# Fitting a nanobody to a helix and an exposed strand

How does one binder accommodate both greasy side chains and an exposed stretch of polar backbone? This site, on an AraC family transcriptional regulator from Caballeronia insecticola, places a largely nonpolar helical surface beside a strand with hydrogen bonds to offer, with acidic residues nearby.

The target sequence, possibly one domain of the protein: MASFTTFTQRPSINDMRLSIFALDGVFDTGLTALLDTFATANELAALQGFDAAPVEVNLVGVRRRVRTALGFSAMVEPLSAVRQPDWVVVPARHAN

The starting nanobody (VHH): QVQLQESGGGLVQAGGSLRLSCAASGSTDNIFTMGWYRQAPGKEREFVAAILSGGTTNYADSVKGRFTISRDNAKNTVYLQMNSLKPEDTAVYYCAVYKYGGGLKSYWGQGTQVTVSS

Predicted structure:
């Protein structure tokens, strides 16, 4: 069979890096929806043999913990502890 | 942090077999996928095989029927049985782990060389 030289190769397997920058007072639904959405996307990518590049998601903040609008605490990483992201998302929070 | 230690690489003649192992240590809770990638000189890193925590496996077309991935959840270890090896399988093989916790994290081993001579 003749080989075709169409170069529709996928990008390298380096992960796309997303940082979710969570500030105190972040709305719980906004934060968890983002996390659940990317977790689900990565599971589907794994089931399909990584045809879609997985997304590395880092939950980052100013301190080591963030307090959500409803009063839950989540562990976060300081910005200095994560590799430079391709995207940063700042979920909505209570305004002062 | 997850530390990954690969082993089992080496030199083998075409048609031979090797078994790679990758042991994960450190914060190994919530690992949802373990897998293998490889990179040959002058080429981009490519997917080889993956196994999910539920046991579902997936393989690159180039290795189906020749390679088998398995895992031992008690030891947090993934194995790659490579049979019917070809010179084209020559590469550095990398173990990769994806886990939940503080986000969605990926961890990579340092790689183990597999060389298949004709």
């Amino acid at each position: 069979m003749a080989s075709f030289t169409t170069f529709t190769q996928r990008p390298s397997i380096n992960d796309m890096r997303l940082s979710i920058f969570a500030l105190d007072g972040v709305f719980d639904t906004g934060l968890t929806a983002l996390l659940d959405t990317f977790a689900t996307a990565n599971e589907l990518a794994a089931l399909q043999g990584f045809d879609a590049a997985p997304v590395e998601v880092n939950l980052v903040g100013v301190r080591r913990r963030v307090r959500t609008a409803l009063g839950f605490s989540a562990m976060v990483e300081p910005l200095s502890a994560v590799r430079q992201p391709d995207w940063v998302v700042v979920p909505a929070r209570h305004a002062n | 942090q997850v530390q990954l230690q690969e082993s089992g690489g080496g030199l083998v003649q075409a048609g031979g077999s090797l078994r790679l192992s990758c042991a994960a240590s450190g914060s190994t809770d919530n690992i949802f996928t373990m897998g293998w990638y490889r990179q040959a000189p002058g080429k981009e890193r490519e997917f080889v095989a993956a196994i999910l925590s539920g046991g579902t496996t997936n393989y690159a077309d180039s290795v189906k029927g020749r390679f088998t991935i398995s895992r031992d959840n008690a030891k947090n270890t993934v194995y790659l049985q490579m049979n019917s090896l070809k010179p084209e399988d020559t590469a550095v093989y990398y173990c990769a782990v994806y886990k939940y916790g503080g986000g969605l994290k990926s961890y990579w081993g340092q790689g183990t060389q597999v060389t298949v001579s004709s």

Every structure and binding effect here is computed rather than measured. Residues are numbered sequentially along each chain, not by an antibody scheme. Substitutions are always in the binder, whose binding loops are CDR1, CDR2 and CDR3, and each mutant is made from the best design so far.

## 1. Positions 33, 98 and 103

In CDR1, T33 grazes target A46. In CDR3, Y98 rests on target P54, and G103 brushes target L35, V57 and L59. With T to S at position 33, Y to P at 98 and G to Y at 103, which direction would binding move?

Result: Downward, by prediction. No reliable pose emerges, and the three effects cannot be separated.

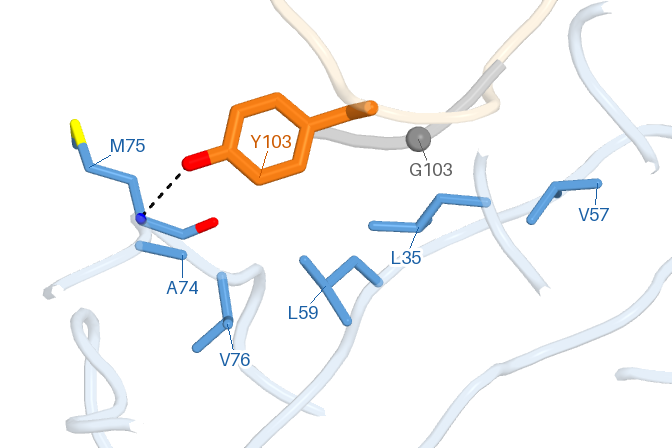
G to Y at position 103 near target L35, V57 and L59, with the old residue gray, the new one orange and target residues blue. Dashes in these pictures mark polar contacts in a single prediction; a bond that most other predictions lack is treated as absent in the text.

## 2. Position 103

Suppose someone swaps in only G to F at position 103, where glycine skims target L35, V57 and L59. Would that be an upgrade?

Result: No, a predicted downgrade, with no dependable pose. There may be too little room for a ring beside the target strand.

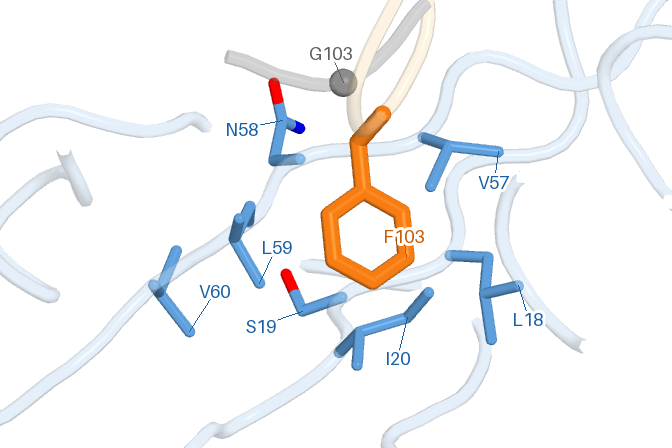
G to F at position 103, overlaid on the earlier pose near target V57, N58 and L59.

## 3. Positions 52, 58 and 100

In CDR2, L52 lies against target A46 and L47, while binder N58 touches target G49 and hydrogen-bonds to the backbone of L47 and Q48. In CDR3, Y100 covers target A39 and bonds to E43. Do L to Y at position 52, N to Y at 58 and Y to S at 100 give the target a stronger partner?

Result: No, a weaker one is predicted. Its placement is uncertain, so contacts cannot explain why.

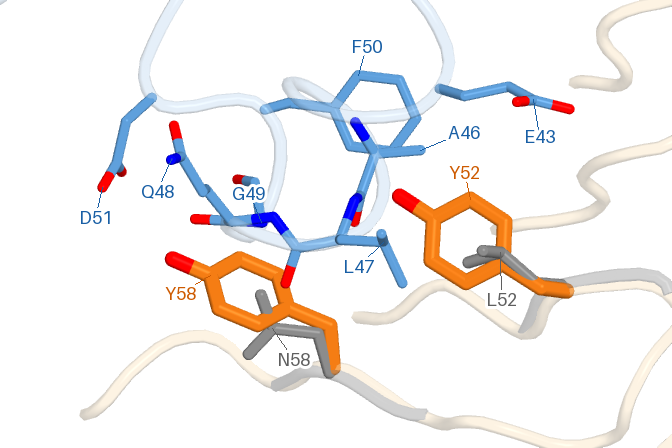
L to Y at position 52 and N to Y at 58, overlaid on the earlier pose near target A46, L47 and Q48.

## 4. Position 103

G to A at position 103 adds a methyl group where glycine lightly meets target L35, V57 and L59. Does that help or harm binding?

Result: It harms predicted binding and leaves the pose unresolved. Since even alanine is costly, this position probably needs glycine's small size or its unusual backbone angles.

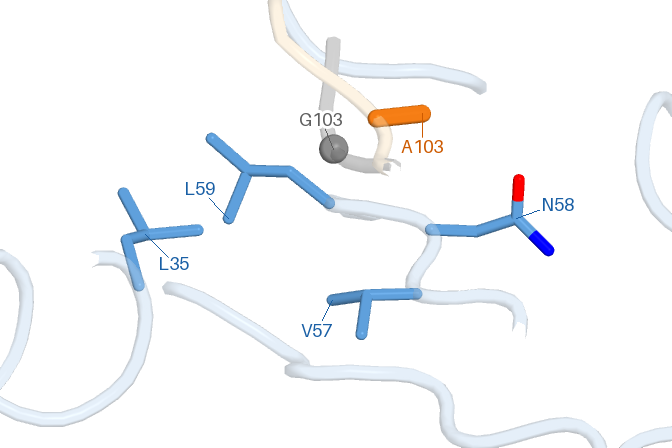
G to A at position 103 near target L35, V57 and L59.

## 5. Positions 98, 100 and 102

Binder Y98 contacts target P54, binder Y100 meets target A39 and E43, and binder G102 shares a backbone hydrogen bond with target L59. Given Y to S at position 98, Y to T at 100 and G to H at 102, where would binding go?

Result: Downward in the model, without a trustworthy pose. Removing two aromatic rings may cost packing, though the histidine could also matter.

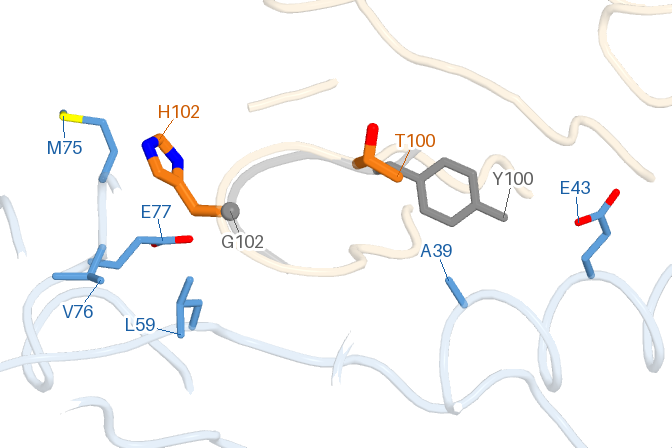
G to H at position 102 and Y to T at 100 near target A39, E43 and L59.

## 6. Positions 28, 105 and 106

In CDR1, T28 has no lasting target contact. In CDR3, K105 hydrogen-bonds to target N58 and forms a salt bridge with E77, while S106 bonds to target D15 and E56. Would T to I at position 28, K to P at 105 and S to A at 106 be an upgrade?

Result: No, a computed downgrade, with no clear placement. The loss of polar groups facing the strand is one plausible cause.

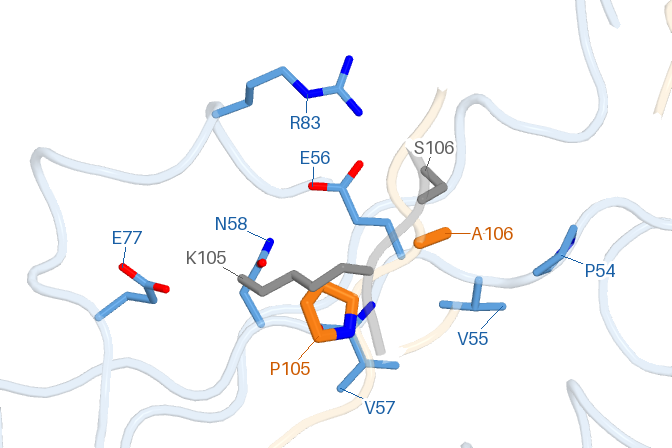
K to P at position 105 and S to A at 106 near target E56, N58 and E77.

## 7. Positions 52, 98 and 103

Binder L52 leans on target A46 and L47, binder Y98 sits on target P54, and binder G103 skirts the target strand. Do L to P at position 52, Y to G at 98 and G to T at 103 make a stronger partner?

Result: No, a weaker one by prediction, and its pose is doubtful. Judging from mutants 2 and 4, replacing G103 could be enough.

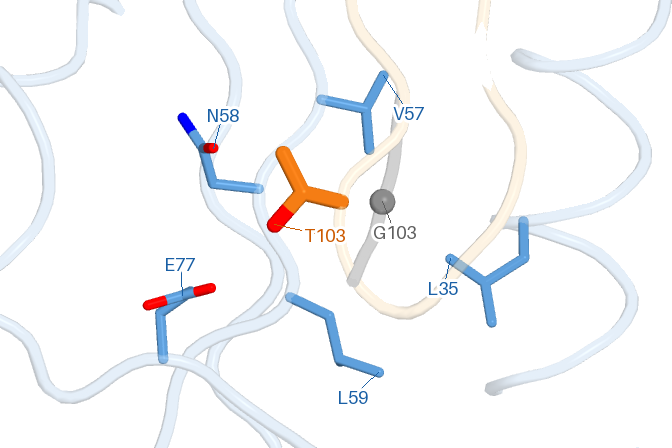
G to T at position 103 near target L35, V57 and L59.

## 8. Position 105

Binder K105 reaches target N58 and E77. Does K to F at position 105 help or harm?

Result: It harms modelled binding, and no firm pose remains. Phenylalanine can supply neither the hydrogen bond nor the salt bridge, which suggests a preference for polarity here.

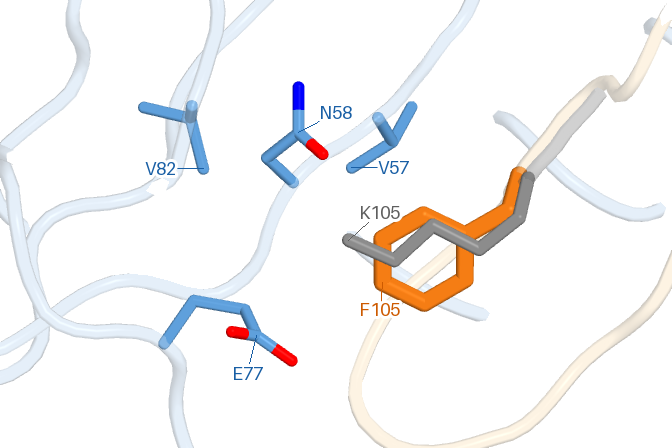
K to F at position 105 near target N58 and E77.

## 9. Position 98

Binder Y98 presses against target P54. If the best design so far acquires Y to R at position 98, which direction would binding move?

Result: Probably nowhere; the prediction stays about flat. Arginine also rests on target P54, although binder S106 loses its hydrogen bond to target E56. A long side chain can apparently stand in for the ring. The starting design is retained.

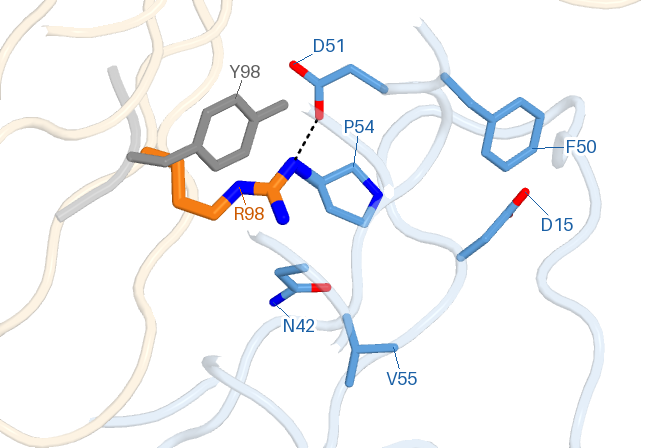
Y to R at position 98 near target N42, F50 and P54.

## 10. Positions 56 and 105

In CDR2, T56 touches target L47, while binder K105 engages target N58 and E77. Suppose someone makes T to F at position 56 and K to S at 105. Is that an upgrade?

Result: No, a predicted downgrade, with an unsettled pose. Serine may be too short to reach lysine's partners, but its effect is not isolated.

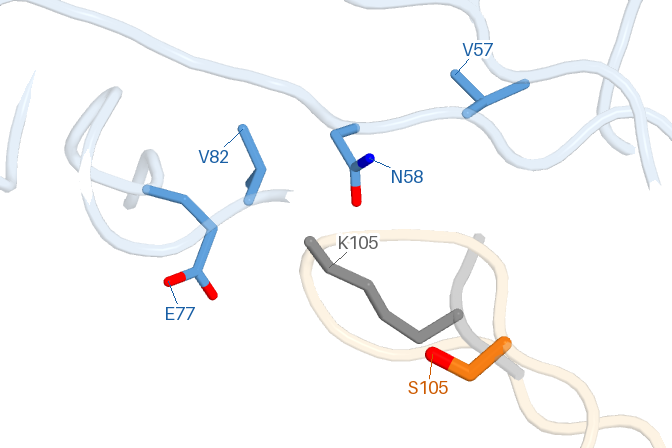
K to S at position 105 near target N58 and E77.

## 11. Positions 33 and 104

Binder T33 only grazes target A46. Binder L104 nestles against target F38, A39 and V57, and pairs with the V57 backbone. Do T to I at position 33 and L to I at 104 give the target a stronger partner?

Result: Yes, a stronger one is predicted, and it becomes the best design so far. I33 packs against target A46 and I104 keeps leucine's contacts, while binder S106 loses its bond to target D15. Fuller nonpolar contact at 33 or isoleucine's liking for strand conformations at 104 could explain the gain.

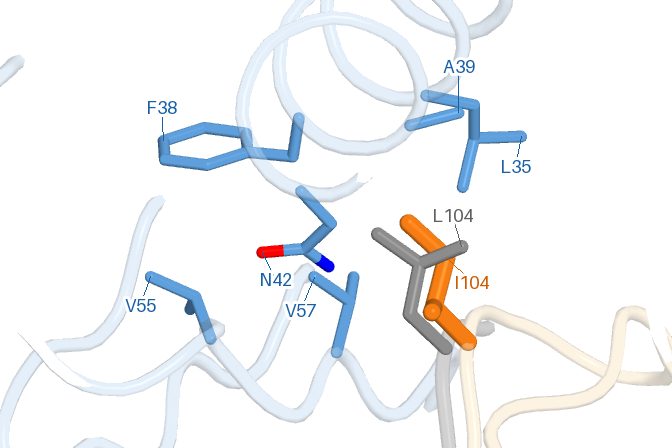
L to I at position 104 near target F38, A39 and V57.

## 12. Positions 103 and 105

Binder G103 now brushes target L35 and V57, and binder K105 still holds target N58 and E77. Do G to H at position 103 and K to H at 105 help or harm?

Result: They greatly harm predicted binding, and the model cannot place the binder reliably. This fits the apparent need for glycine at 103.

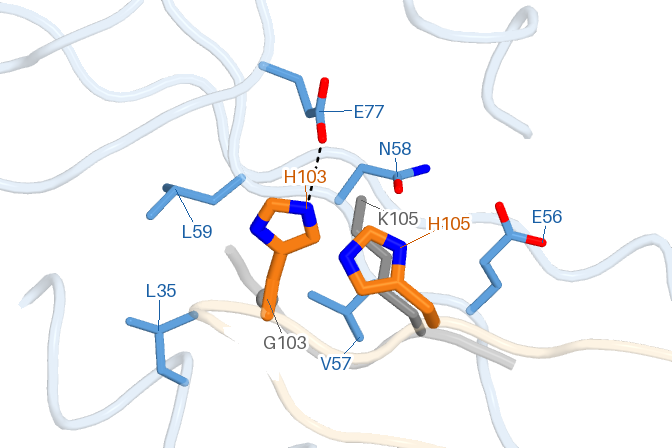
G to H at position 103 and K to H at 105 near target L35, V57, N58 and E77.

## 13. Positions 32 and 58

In CDR1, F32 lies against target E43, and binder N58 now bonds to the backbone of target A46. With F to L at position 32 and N to Y at 58, which way would binding move?

Result: Sharply downward, by prediction, with no convincing pose. Both mutants with tyrosine at 58 fare badly, hinting that the compact amide matters, but neither tests it alone.

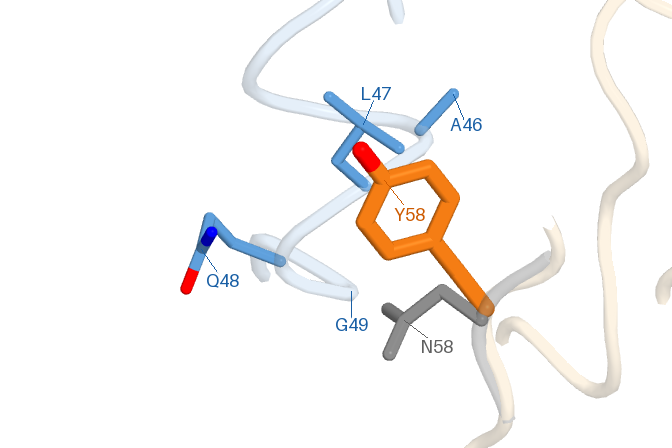
N to Y at position 58, overlaid on the earlier pose near target A46, L47, Q48 and G49.

## 14. Positions 98, 103 and 105

Binder Y98 meets target P54, binder G103 skims target L35 and V57, and binder K105 pairs with target N58 and E77. Would Y to M at position 98, G to H at 103 and K to H at 105 be an upgrade?

Result: No, a large computed downgrade, again with an uncertain pose. Adding methionine does not rescue the substitutions of mutant 12.

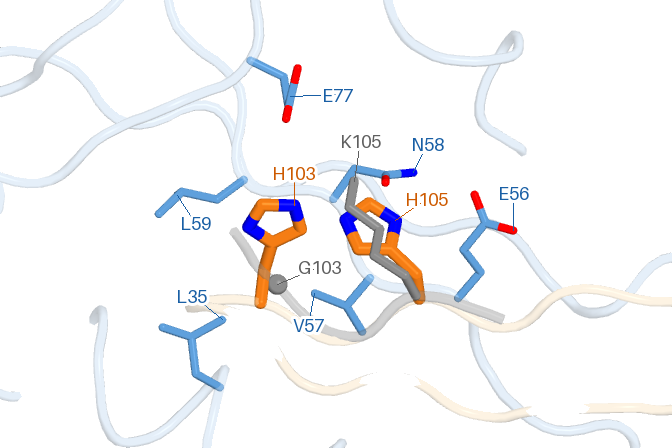
G to H at position 103 and K to H at 105 beside target V57, N58, L59 and E77.

## 15. Positions 98, 102 and 105

Binder G102 bonds to the backbone of target L59, with binder Y98 on target P54 and binder K105 at target N58 and E77. Do Y to M at position 98, G to W at 102 and K to H at 105 make a stronger partner?

Result: Yes, a far stronger one by prediction, and all three substitutions carry forward. W102 trades the backbone bond for packing against target L31, L35, L59 and A74. M98 contacts target N42 and P54, and H105 rests on target N58 without the salt bridge. The pose shifts: binder F32 gains target A39 and N42, binder I33 gains target N42, and binder Y100 loses its bond to target E43.

Mutant 14 also has M98 and H105, so the difference between the two lies in keeping G103 and adding W102. Burying a broad ring in a nonpolar patch is a likely source of the gain, although tryptophan is never tested alone.

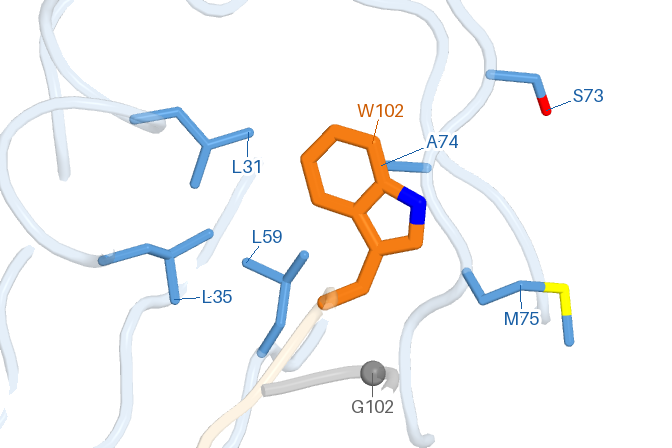
G to W at position 102 near target L31, L35, L59 and A74.

## 16. Position 100

In the shifted pose, binder Y100 lies across target L35, D36 and A39 and hydrogen-bonds to D36. Does Y to K at position 100 help or harm?

Result: It helps predicted binding and joins the best design so far. Lysine only grazes target A39, so direct contacts do not explain the gain. Its positive charge may suit the acidic surroundings of target D36 and E43.

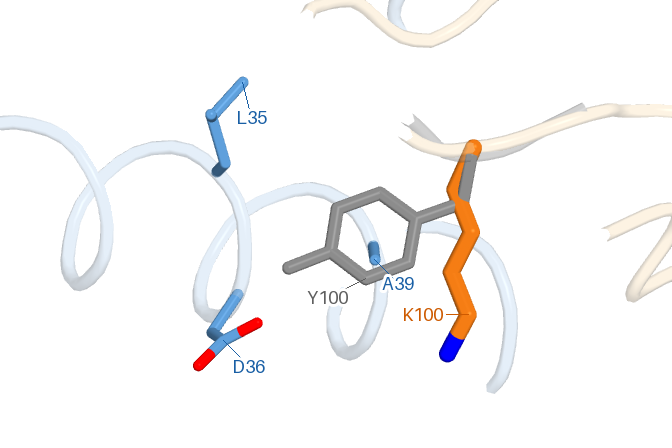
Y to K at position 100 near target L35, D36 and A39.

## 17. Positions 52, 56 and 106

Binder L52 contacts target E43 and L47, binder T56 touches target L47, and binder S106 hydrogen-bonds to target E56. With L to V at position 52, T to V at 56 and S to K at 106, where would binding move?

Result: Downward, the model predicts. Both valines touch target L47, but V52 no longer reaches target E43. K106 lies against target P54 and E56, keeping only the backbone hydrogen bond. In the binder framework, Y37 loses target F50, and F47 loses target G49 and F50. These losses probably outweigh the added packing.

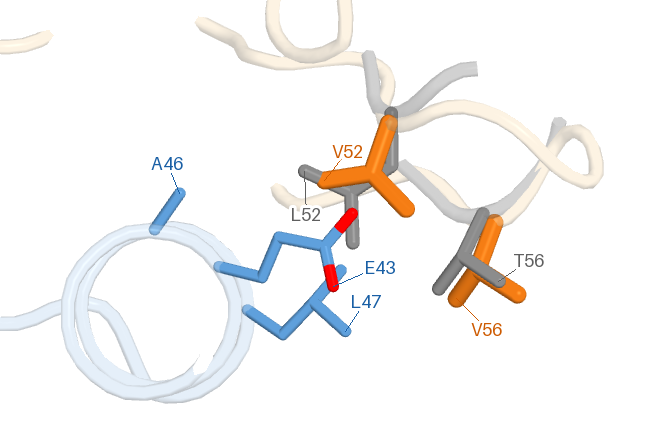
L to V at position 52 and T to V at 56 near target E43, A46 and L47.

## 18. Position 105

Binder H105 rests against target N58. Suppose someone swaps in H to P at position 105. Would that be an upgrade?

Result: No, a severe predicted downgrade, with no credible pose. Proline restricts the backbone and lacks an amide hydrogen, so it may distort the stretch that pairs with the target strand.

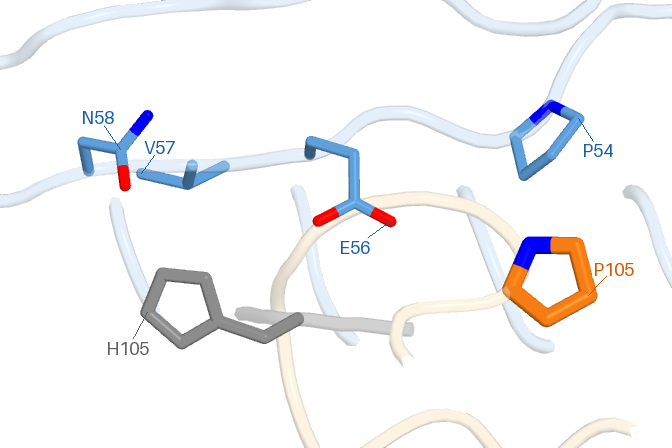
H to P at position 105, overlaid on the earlier pose near target E56, V57 and N58.

## What this target wants

The best design overall is mutant 16: QVQLQESGGGLVQAGGSLRLSCAASGSTDNIFIMGWYRQAPGKEREFVAAILSGGTTNYADSVKGRFTISRDNAKNTVYLQMNSLKPEDTAVYYCAVMKKGWGIHSYWGQGTQVTVSS

It carries I33, M98, K100, W102, I104 and H105. It is predicted to bind far better than the start, and its interface is modelled with confidence.

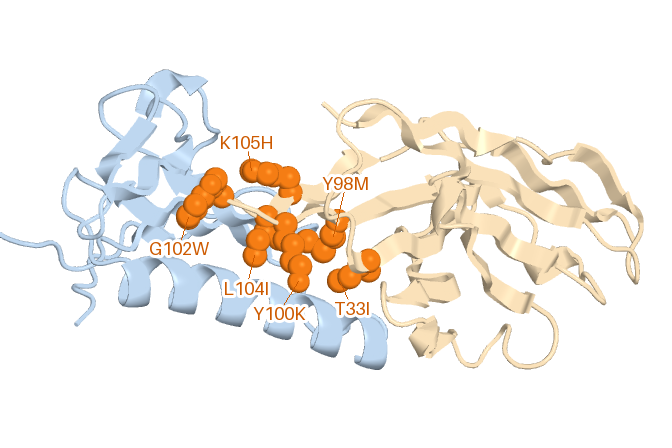
The whole final complex, with the target pale blue, the binder pale orange and side chains that differ from the start as orange spheres.

The predictions favor a CDR3 that follows the target strand while covering the nonpolar surface beside it. That means a large aromatic at 102 against target L31, L35, L59 and A74, glycine at 103, and a branched nonpolar residue at 104 that meets target F38 and A39 and pairs with the V57 backbone. Histidine or lysine at 105 suits target N58, and serine at 106 hydrogen-bonds to target E56. Position 98 accepts several long side chains over target P54, and lysine is favored over tyrosine at 100 in the shifted pose.

Along the target helix, the favored design packs with binder F32, I33, L52 and T56 and bonds to the backbone through binder N58. Framework Y37 and F47 cover target F50.

The predictions argue most directly against a side chain at 103 and against proline or phenylalanine at 105. Tyrosine at 58 and a shorter side chain at 52 also look unfavorable, though they appear only alongside other substitutions.